# Mutating a minibinder against a Xanthomonadales nuclear transport factor 2 family protein

The target was a nuclear transport factor 2 family protein from Xanthomonadales, possibly a single domain of it.

Target sequence: MRDPRAGRIGRQGDDIAFVPRDERLHGRTLEEVAMDRDQANALWKLEERFWLGSADFYAAHLAEHALMVLPPPAGMLDRQATIESIGAGARWRRVSFEARHAVTGSPTTAVLAYMAHAERDAPGSTYRAQCSSTYVHEQGQWRLLLHQQTPTAQTDADKG

Starting minibinder: MSAADRELERLLENARAQRGQPGMGLSDDELEALEAAESDEEALRVIDSIFEGRGRREKEQARPNLLAFAARIRELKRRRR

The predicted pose of the binder on its target:
């Protein structure tokens, strides 16, 4: 008896469709397998909380072997180094995500890809990066396994 | 401005813009001290000072990352001529 992956991922109009490898679906009409809209929304909320969140949030939601692939000077950090590096103080004050994509490769794996715009201080300097995050579903929850950022041109609109 | 000057300015601007990142949070003084280091040995002393009293795993991983960052700064300064 095979252990099927966790339940079906619902269809969403905006997500890339993927047919599950579940043998029970063999021979059926092609069913677009997209991430459920509610599930995608939940993952986008987790993503925002990783940008804004505390060390306690990271400790609860990073996968055991998580890696952060950040640009210099931060670089590559494992789970423990990431948690230790997060202080109790302010991190990013706000973040927004544009050009958002949410896809799944299996019932227990999801990937977010997006352009981030983040600010730490109130004045208008904005950090911009193309990002991806890989989540795995473990023990009833989604946990971040991999996060990567590639900085893009930093925009200071109306600054010289 | 030379290509190396432009790349150095971008590198430092990006570092300052990333103060909200895990593994970062360098003050202006700390970044300046790291930029001023003239060797790996100097950079390591600055890095160890920055992370004094911080977590052991954080410091362990930050050392090579910041060392490489400081070395890149020195390389770009050499190429500005």
């Amino acid at each position: 008896m095979r252990d099927p992956r966790a339940g079906r991922i619902g269809r969403q109009g905006d997500d890339i469709a993927f047919v599950p490898r579940d043998e029970r679906l063999h021979g059926r009409t092609l069913e677009e397998v997209a991430m459920d809209r509610d599930q995608a929304n939940a993952l986008w909320k987790l993503e925002e909380r990783f940008w804004l969140g505390s060390a306690d949030f990271y400790a609860a939601h990073l996968a055991e072997h998580a890696l952060m692939v950040l640009p210099p000077p931060a670089g590559m950090l494992d789970r423990q180094a990431t948690i230790e590096s997060i202080g109790a103080g302010a991190r990013w004050r706000r973040v927004s995500f544009e050009a958002r994509h949410a896809v799944t490769g299996s019932p227990t794996t999801a990937v977010l890809a997006y352009m981030a715009h983040a600010e730490r201080d109130a004045p208008g300097s904005t950090y911009r990066a193309q990002c991806s995050s890989t989540y795995v579903h473990e023990q009833g929850q989604w946990r971040l396994l991999l996060h990567q950022q590639t900085p893009t041109a930093q925009t200071d609109a109306d600054k010289g | 401005m030379s290509a190396a000057d432009r790349e150095l300015e971008r590198l430092l601007e990006n570092a300052r813009a990333q103060r909200g990142q895990p593994g970062m949070g360098l003050s202006d003084d700390e970044l300046e001290a790291l930029e001023a280091a003239e060797s790996d040995e100097e950079a390591l002393r600055v890095i160890d000072s920055i992370f004094e009293g911080r977590g052991r795993r954080e410091k362990e991983q930050a050392r090579p990352n910041l060392l490489a960052f400081a070395a890149r700064i020195r390389e770009l300064k050499r190429r500005r001529r």

All structures and binding effects described here were computed predictions rather than measurements.

## Variant 1: Asn65Trp

Asn65Trp, in the binder's fourth helix, was predicted to diminish binding. Asparagine had hydrogen-bonded to the backbone of target Ala74 and rested against Ala74 and Gly75. Tryptophan lay against target Gly75 and Met76 without that bond, suggesting that extra bulk was a poor trade for a polar link to this loop. The starting sequence remained the working design.

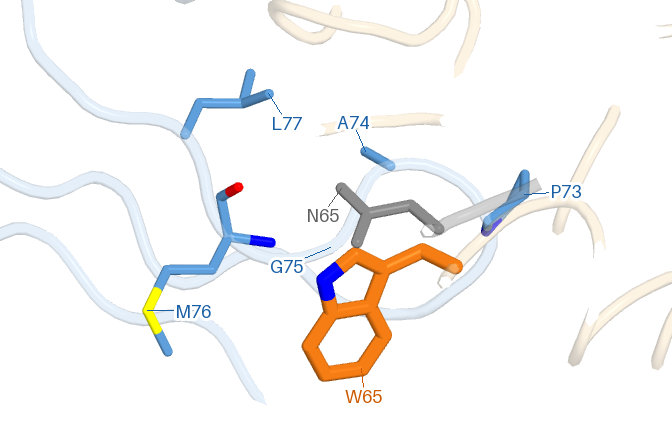
Asn65Trp beside target Ala74, Gly75 and Met76, with the old side chain in gray, the new one in orange and target residues in blue. Throughout, dashed lines are the polar contacts of just the one model drawn; the text goes by what most predictions agree on, which may be fewer bonds.

## Variant 2: Gly23Glu

The binder loop mutation Gly23Glu was strongly disfavored by the calculation. Glycine had formed a backbone hydrogen bond with target Ser85, whereas the variant could not be placed reliably on the target. The site may have lacked room for a side chain, or the loop may have needed glycine's unusual backbone freedom.

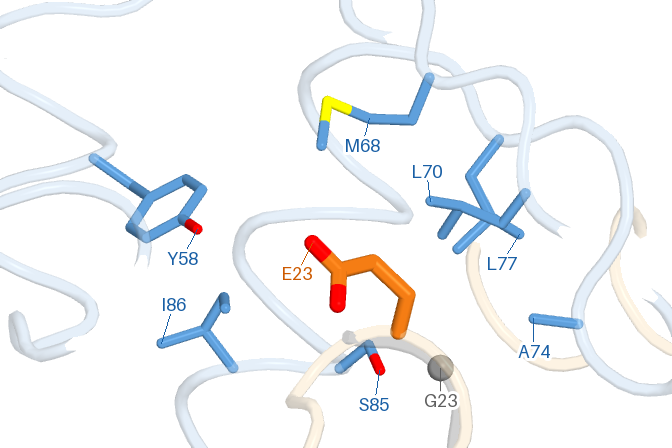
Gly23Glu with target Leu70, Leu77, Ser85 and Ile86.

## Variant 3: Ala15Ile

Ala15Ile, in the binder's first helix, left predicted binding essentially unchanged. Both side chains touched target Pro73, so the larger one found no new partner. Binder Asn65 gained contact with Pro73, while binder Ala17 left target Tyr127 and binder Gln18 lost its bond to the target Pro72 backbone. Alanine stayed.

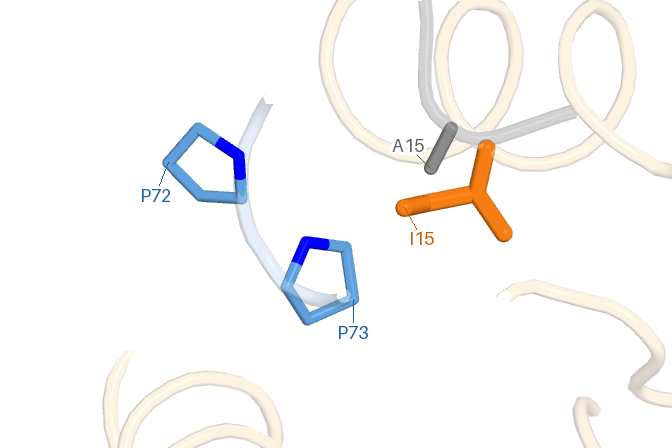
Ala15Ile next to target Pro72 and Pro73.

## Variant 4: Arg57Leu

With Arg57Leu, in the fourth helix, the modelled interaction became much weaker. Arginine had lain along target Asp78, Gln80 and Ala81, forming a salt bridge with Asp78. Leucine touched target Gln80 and Glu84 and kept a backbone hydrogen bond to Glu84, but lost Asp78 and Ala81. A greasy side chain may have suited this largely polar patch poorly; the result did not establish that the salt bridge itself was required.

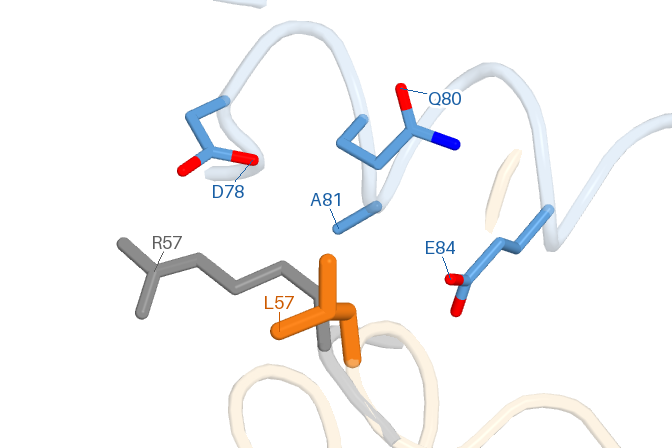
Arg57Leu with target Asp78, Gln80, Ala81 and Glu84.

## Variant 5: Glu58Leu

Glu58Leu, one position along the same helix, was predicted to boost binding. The binder's glutamate had sat close to target Glu84, bringing negative charges together. Leucine preserved the backbone hydrogen bond to Glu84 and the packing against target Glu84 and Ser85, and also reached target Ala81. Relief of repulsion was a likely explanation, perhaps helped by the nonpolar contact. This variant became the working design.

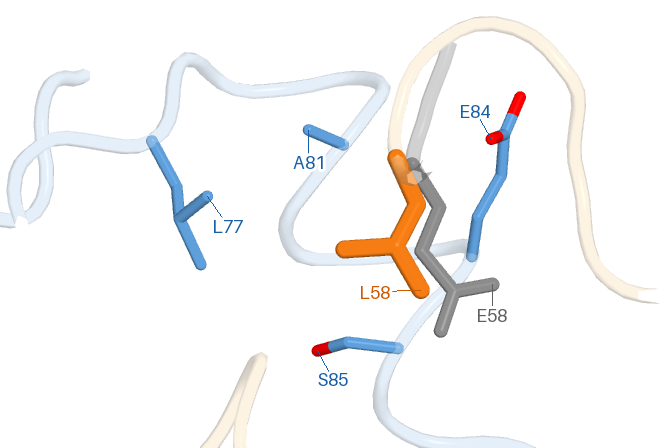
Glu58Leu facing target Ala81, Glu84 and Ser85.

## Variant 6: Asn65Tyr

Adding Asn65Tyr weakened the modelled interaction. Like tryptophan, tyrosine settled against target Gly75 and Met76 and gave up the hydrogen bond to the target Ala74 backbone. The repeated pattern suggested that a compact amide, able to donate a hydrogen bond to an exposed carbonyl, fitted better than an aromatic ring.

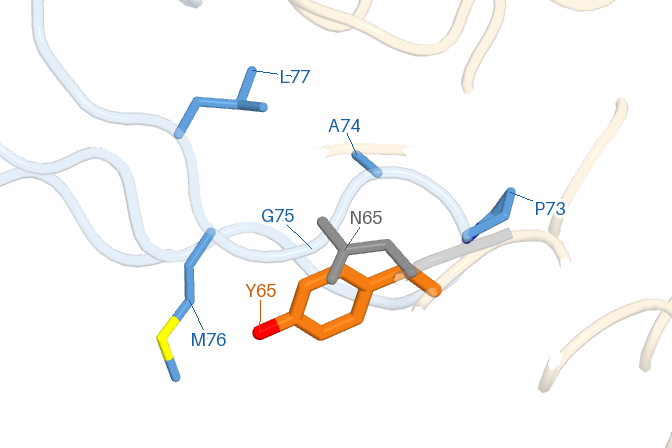
Asn65Tyr alongside target Ala74, Gly75 and Met76.

## Variant 7: Pro22Phe + Arg57Ile

The pair Pro22Phe + Arg57Ile was disfavored by the calculation. In the binder loop, proline had contacted target Leu70 and Ile86. Phenylalanine lost Ile86 but reached a largely aromatic pocket of target Phe50, Trp51, Tyr58, Met68, Leu70 and His147. Meanwhile, isoleucine at binder position 57 kept target Gln80 and Ala81 but lost the Asp78 salt bridge and Glu84 backbone bond. Broader packing did not ensure a better design, though neither mutation could be blamed individually.

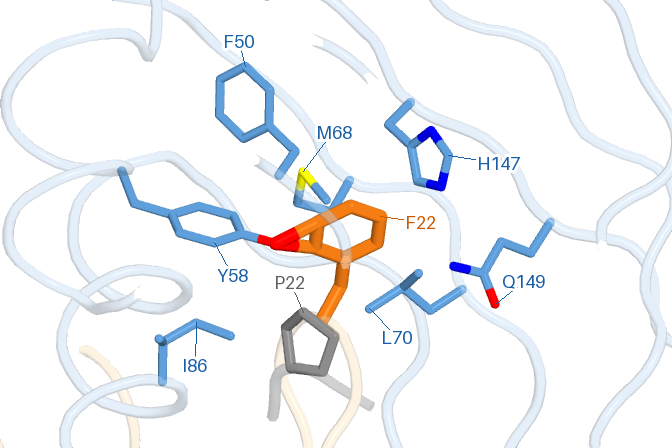
Pro22Phe among target Phe50, Tyr58, Met68, Leu70, Ile86 and His147.

## Variant 8: Phe69Ile

Phe69Ile, in the fourth helix, was predicted to diminish binding sharply. Phenylalanine had covered target Pro72 and Pro73, while isoleucine reached only Pro73. Binder Ala15 also lost touch with Pro73. Flat aromatic faces pack well against proline rings, and the shorter, branched side chain probably could not provide the same cover.

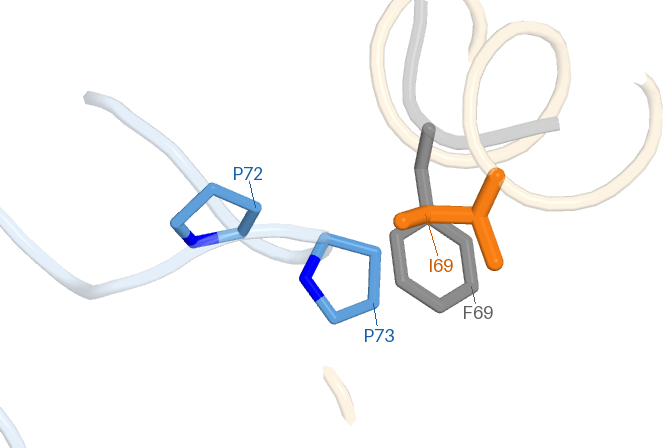
Phe69Ile against target Pro72 and Pro73.

## Variant 9: Gln21Leu

After Gln21Leu, in the binder loop, the modelled interaction was weaker. Glutamine had touched target Leu70 and hydrogen-bonded to target Gln149. Leucine instead nestled against target Pro71, Trp92 and Tyr127, and binder Gln18 lost its bond to the target Pro72 backbone. Despite the aromatic neighbors, this position appeared to need a side chain capable of hydrogen bonding.

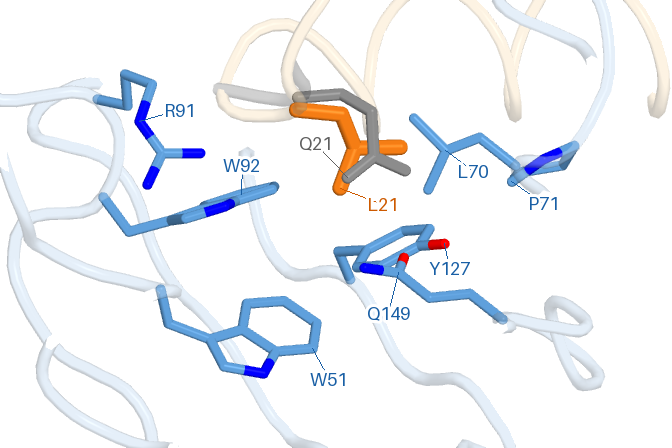
Gln21Leu surrounded by target Leu70, Pro71, Trp92, Tyr127 and Gln149.

## Variant 10: Gln21Ser + Gln61His

Together, Gln21Ser + Gln61His were predicted to boost binding. Serine retained the hydrogen bond to target Gln149 and added one to target Trp92, while neighboring binder Pro22 gained contact with target Tyr58 and Met68. The smaller polar residue may have let the loop seat more snugly.

In the fourth helix, histidine preserved glutamine's packing on target Leu77, Asp78 and Ala81 and its bond to the Asp78 backbone, but not the bond to that residue's side chain. The contributions could not be separated, and both mutations joined Glu58Leu in the working design.

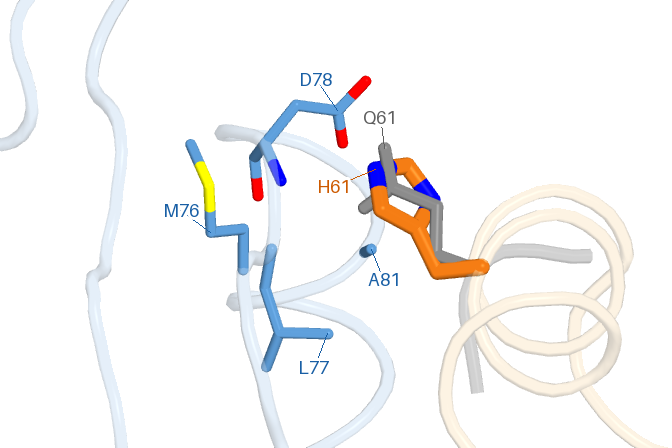
Gln61His near target Leu77, Asp78 and Ala81.

## Variant 11: Glu32Ala + Asn65Tyr

Glu32Ala + Asn65Tyr made the modelled interaction far weaker. Position 32, in the binder's second helix, had no stable target contact with either residue. In the new working design, Asn65 bonded to the backbones of target Ala74 and Met76. Tyrosine kept the Met76 bond and touched Gly75 and Met76, but lost Ala74. Binder His61 also lost its bond to the target Asp78 backbone.

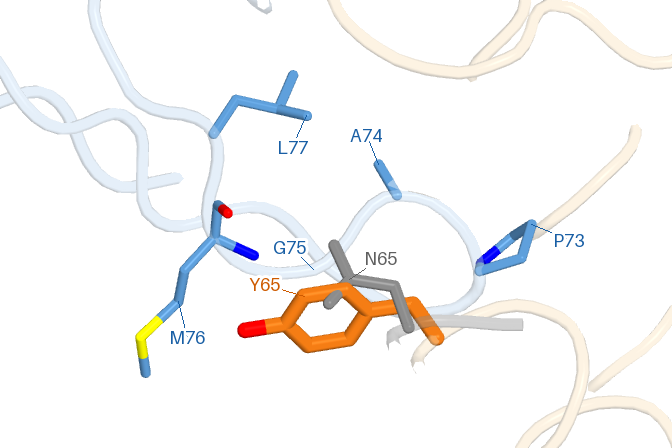
Asn65Tyr with the target segment from Pro73 to Leu77.

## Variant 12: Asn65Tyr

Asn65Tyr alone was strongly disfavored by the calculation on this working design. The bond to target Met76 again survived, while the bonds from binder position 65 to target Ala74 and from binder His61 to target Asp78 disappeared. Tyrosine was thus sufficient for a large predicted loss without Glu32Ala, possibly because its bulk disturbed how the helix sat.

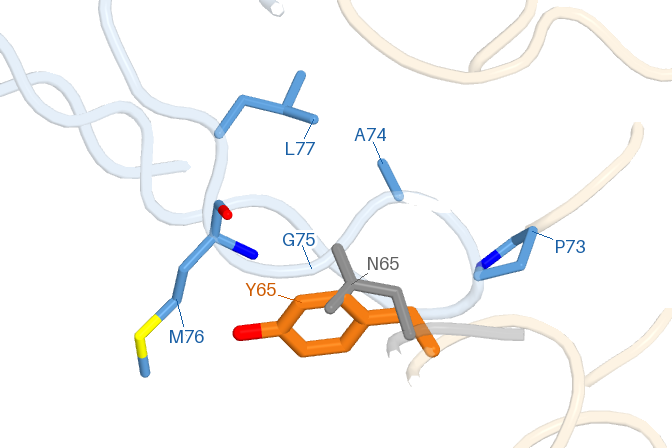
Asn65Tyr beside target Ala74, Gly75, Met76 and Leu77.

## Variant 13: Gln18Ile

Gln18Ile, in the first helix, was predicted to reduce binding greatly. Glutamine had combined packing on target Tyr127 with a hydrogen bond to the target Pro72 backbone. Isoleucine touched Tyr127 and target Pro71 but had no polar group to replace that bond, and binder Asn65 lost its link to target Met76. Nonpolar contact alone seemed inadequate here.

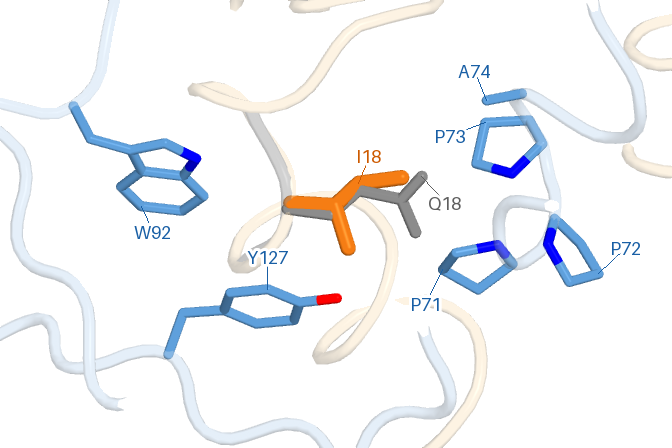
Gln18Ile with target Pro71, Pro72 and Tyr127.

## Variant 14: Ala62Ser

The calculation disfavored Ala62Ser, in the fourth helix. Alanine had made no lasting target contact, and serine only grazed target Leu77. Nearby, binder His61 and Asn65 lost their bonds to the backbones of target Asp78 and Met76, respectively. Serine's own contacts explained little, so the effect may have been indirect, since it supports a helix less well than alanine.

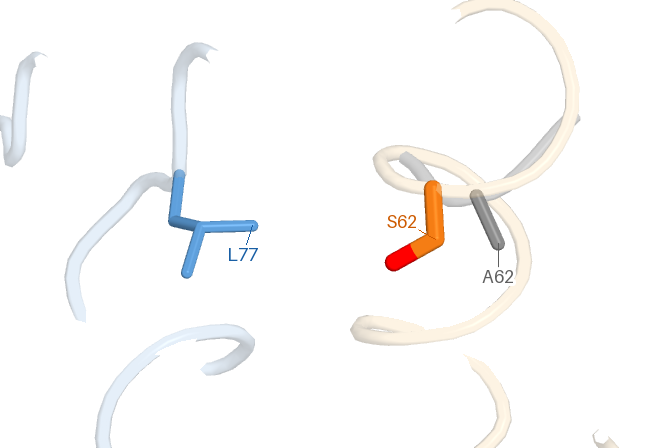
Ala62Ser near target Leu77.

## Variant 15: Asn65Ile

With Asn65Ile, the modelled interaction weakened substantially. Isoleucine rested on target Pro73 and made neither of asparagine's bonds to the target Ala74 and Met76 backbones. Binder His61 again lost its bond to target Asp78. Since isoleucine is much smaller than the aromatic replacements, the result pointed to hydrogen bonding as well as size.

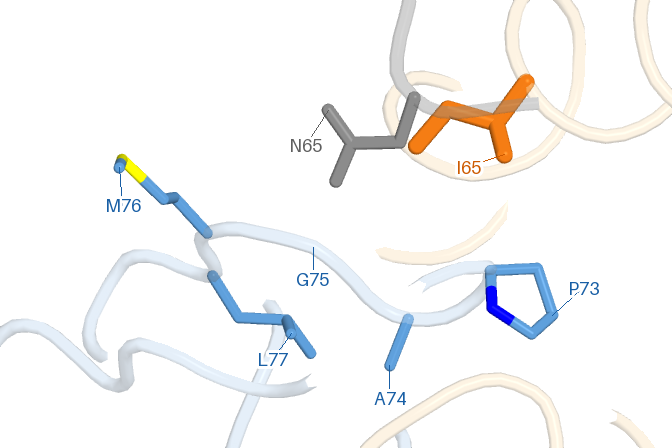
Asn65Ile next to target Pro73, Ala74 and Met76.

## Variant 16: Gly23Val + Arg54Val

Gly23Val + Arg54Val, both in binder loops, were heavily disfavored by the calculation. Gly23 had bonded through its backbone to target Ser85, whereas Arg54 had no persistent target partner. No dependable bound arrangement emerged for the variant. The resemblance to Gly23Glu suggested that position 23 tolerated side chains poorly, although Arg54Val could have contributed.

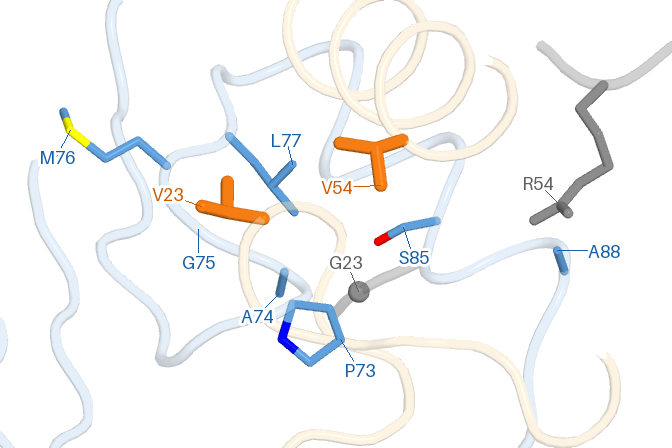
Gly23Val + Arg54Val laid onto the earlier design's pose, with target Pro73 to Leu77, Ser85 and Ala88.

## Variant 17: Glu13Lys + Asn65His

Glu13Lys + Asn65His were predicted to diminish binding markedly. In the first helix, lysine exchanged glutamate's contact with target Thr155 for a salt bridge to target Asp156. Histidine merely brushed the target stretch from Pro73 to Met76, losing both of asparagine's hydrogen bonds. That loss echoed the other position 65 variants and was the likelier cause, but neither mutation was tested alone.

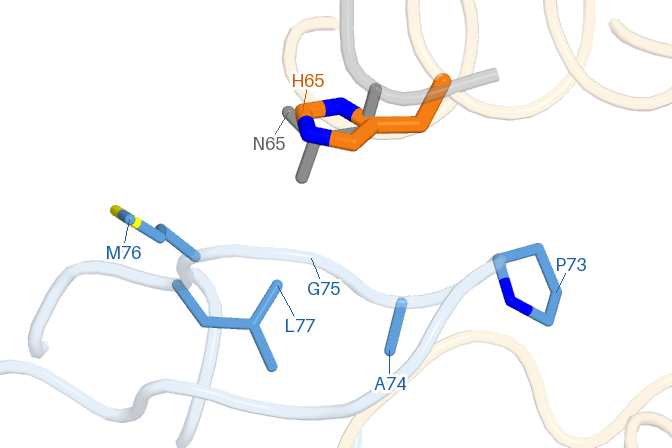
Asn65His along target Pro73, Ala74, Gly75 and Met76.

## Variant 18: Ala15Asn + Arg57Asp

Ala15Asn + Arg57Asp left the modelled interaction about as strong as before. Asparagine made only faint contact with target Pro73. Aspartate retained target Gln80, Ala81 and the backbone bond to Glu84, but lost the Asp78 salt bridge and brought a like charge near Glu84. In the first helix, binder Asn14 gained a bond to the target Pro72 backbone as binder Gln18 lost its own.

The contacts did not readily explain why the charge reversal was tolerated, and compensation was possible. Neither mutation was adopted.

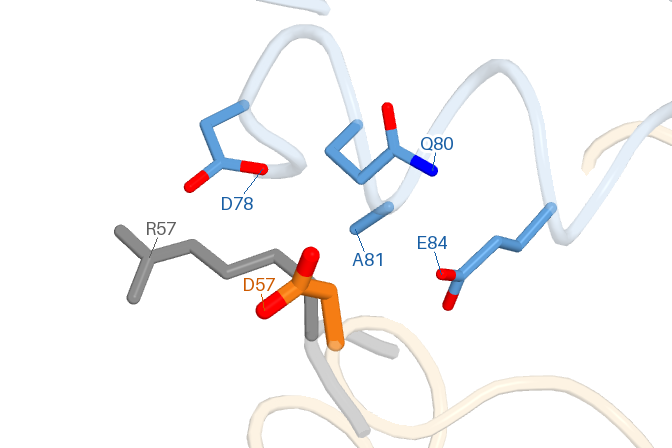
Arg57Asp opposite target Asp78, Gln80, Ala81 and Glu84.

## The final design

The best design was variant 10, carrying Gln21Ser + Glu58Leu + Gln61His. It had a confidently modelled interface and was predicted to bind far better than the starting sequence.

Final minibinder: MSAADRELERLLENARAQRGSPGMGLSDDELEALEAAESDEEALRVIDSIFEGRGRRLKEHARPNLLAFAARIRELKRRRR

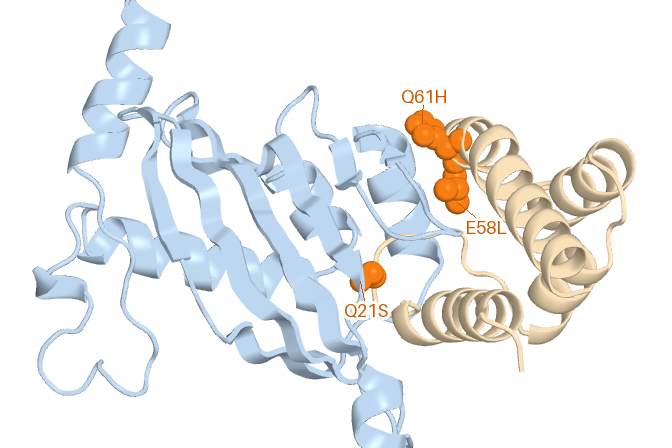
The final complex, with the target in pale blue, the binder in pale orange and the side chains at Gln21Ser, Glu58Leu and Gln61His as orange spheres.

## What the predictions favored for this target

In the binder loop, the predictions favored a polar residue at position 21 bonding to target Gln149, and glycine at 23 beside target Ser85. Between them, binder Pro22 occupied a hydrophobic site formed by target Tyr58, Met68, Leu70, Thr82 and Ile86.

The target loop from Pro72 to Met76 called for both packing and backbone recognition. The favored binder residues were aromatic Phe69 over the prolines, and the amides Gln18 and Asn65 as hydrogen-bond partners. Enlarging binder Ala15 brought no predicted gain.

Along the fourth helix, uncharged Leu58 was preferred to glutamate opposite target Glu84. Binder His61 fitted against target Leu77, Asp78 and Ala81, although its benefit was seen only together with Ser21. Position 57 appeared to prefer polar side chains, without clearly requiring a positive charge, and alanine was preferred to serine at 62.

The predictions argued against replacing Gly23, trading Phe69 for isoleucine, placing an acid at 58 or a branched hydrophobic residue at 57, and exchanging the hydrogen bonds at 18, 21 or 65 for nonpolar bulk.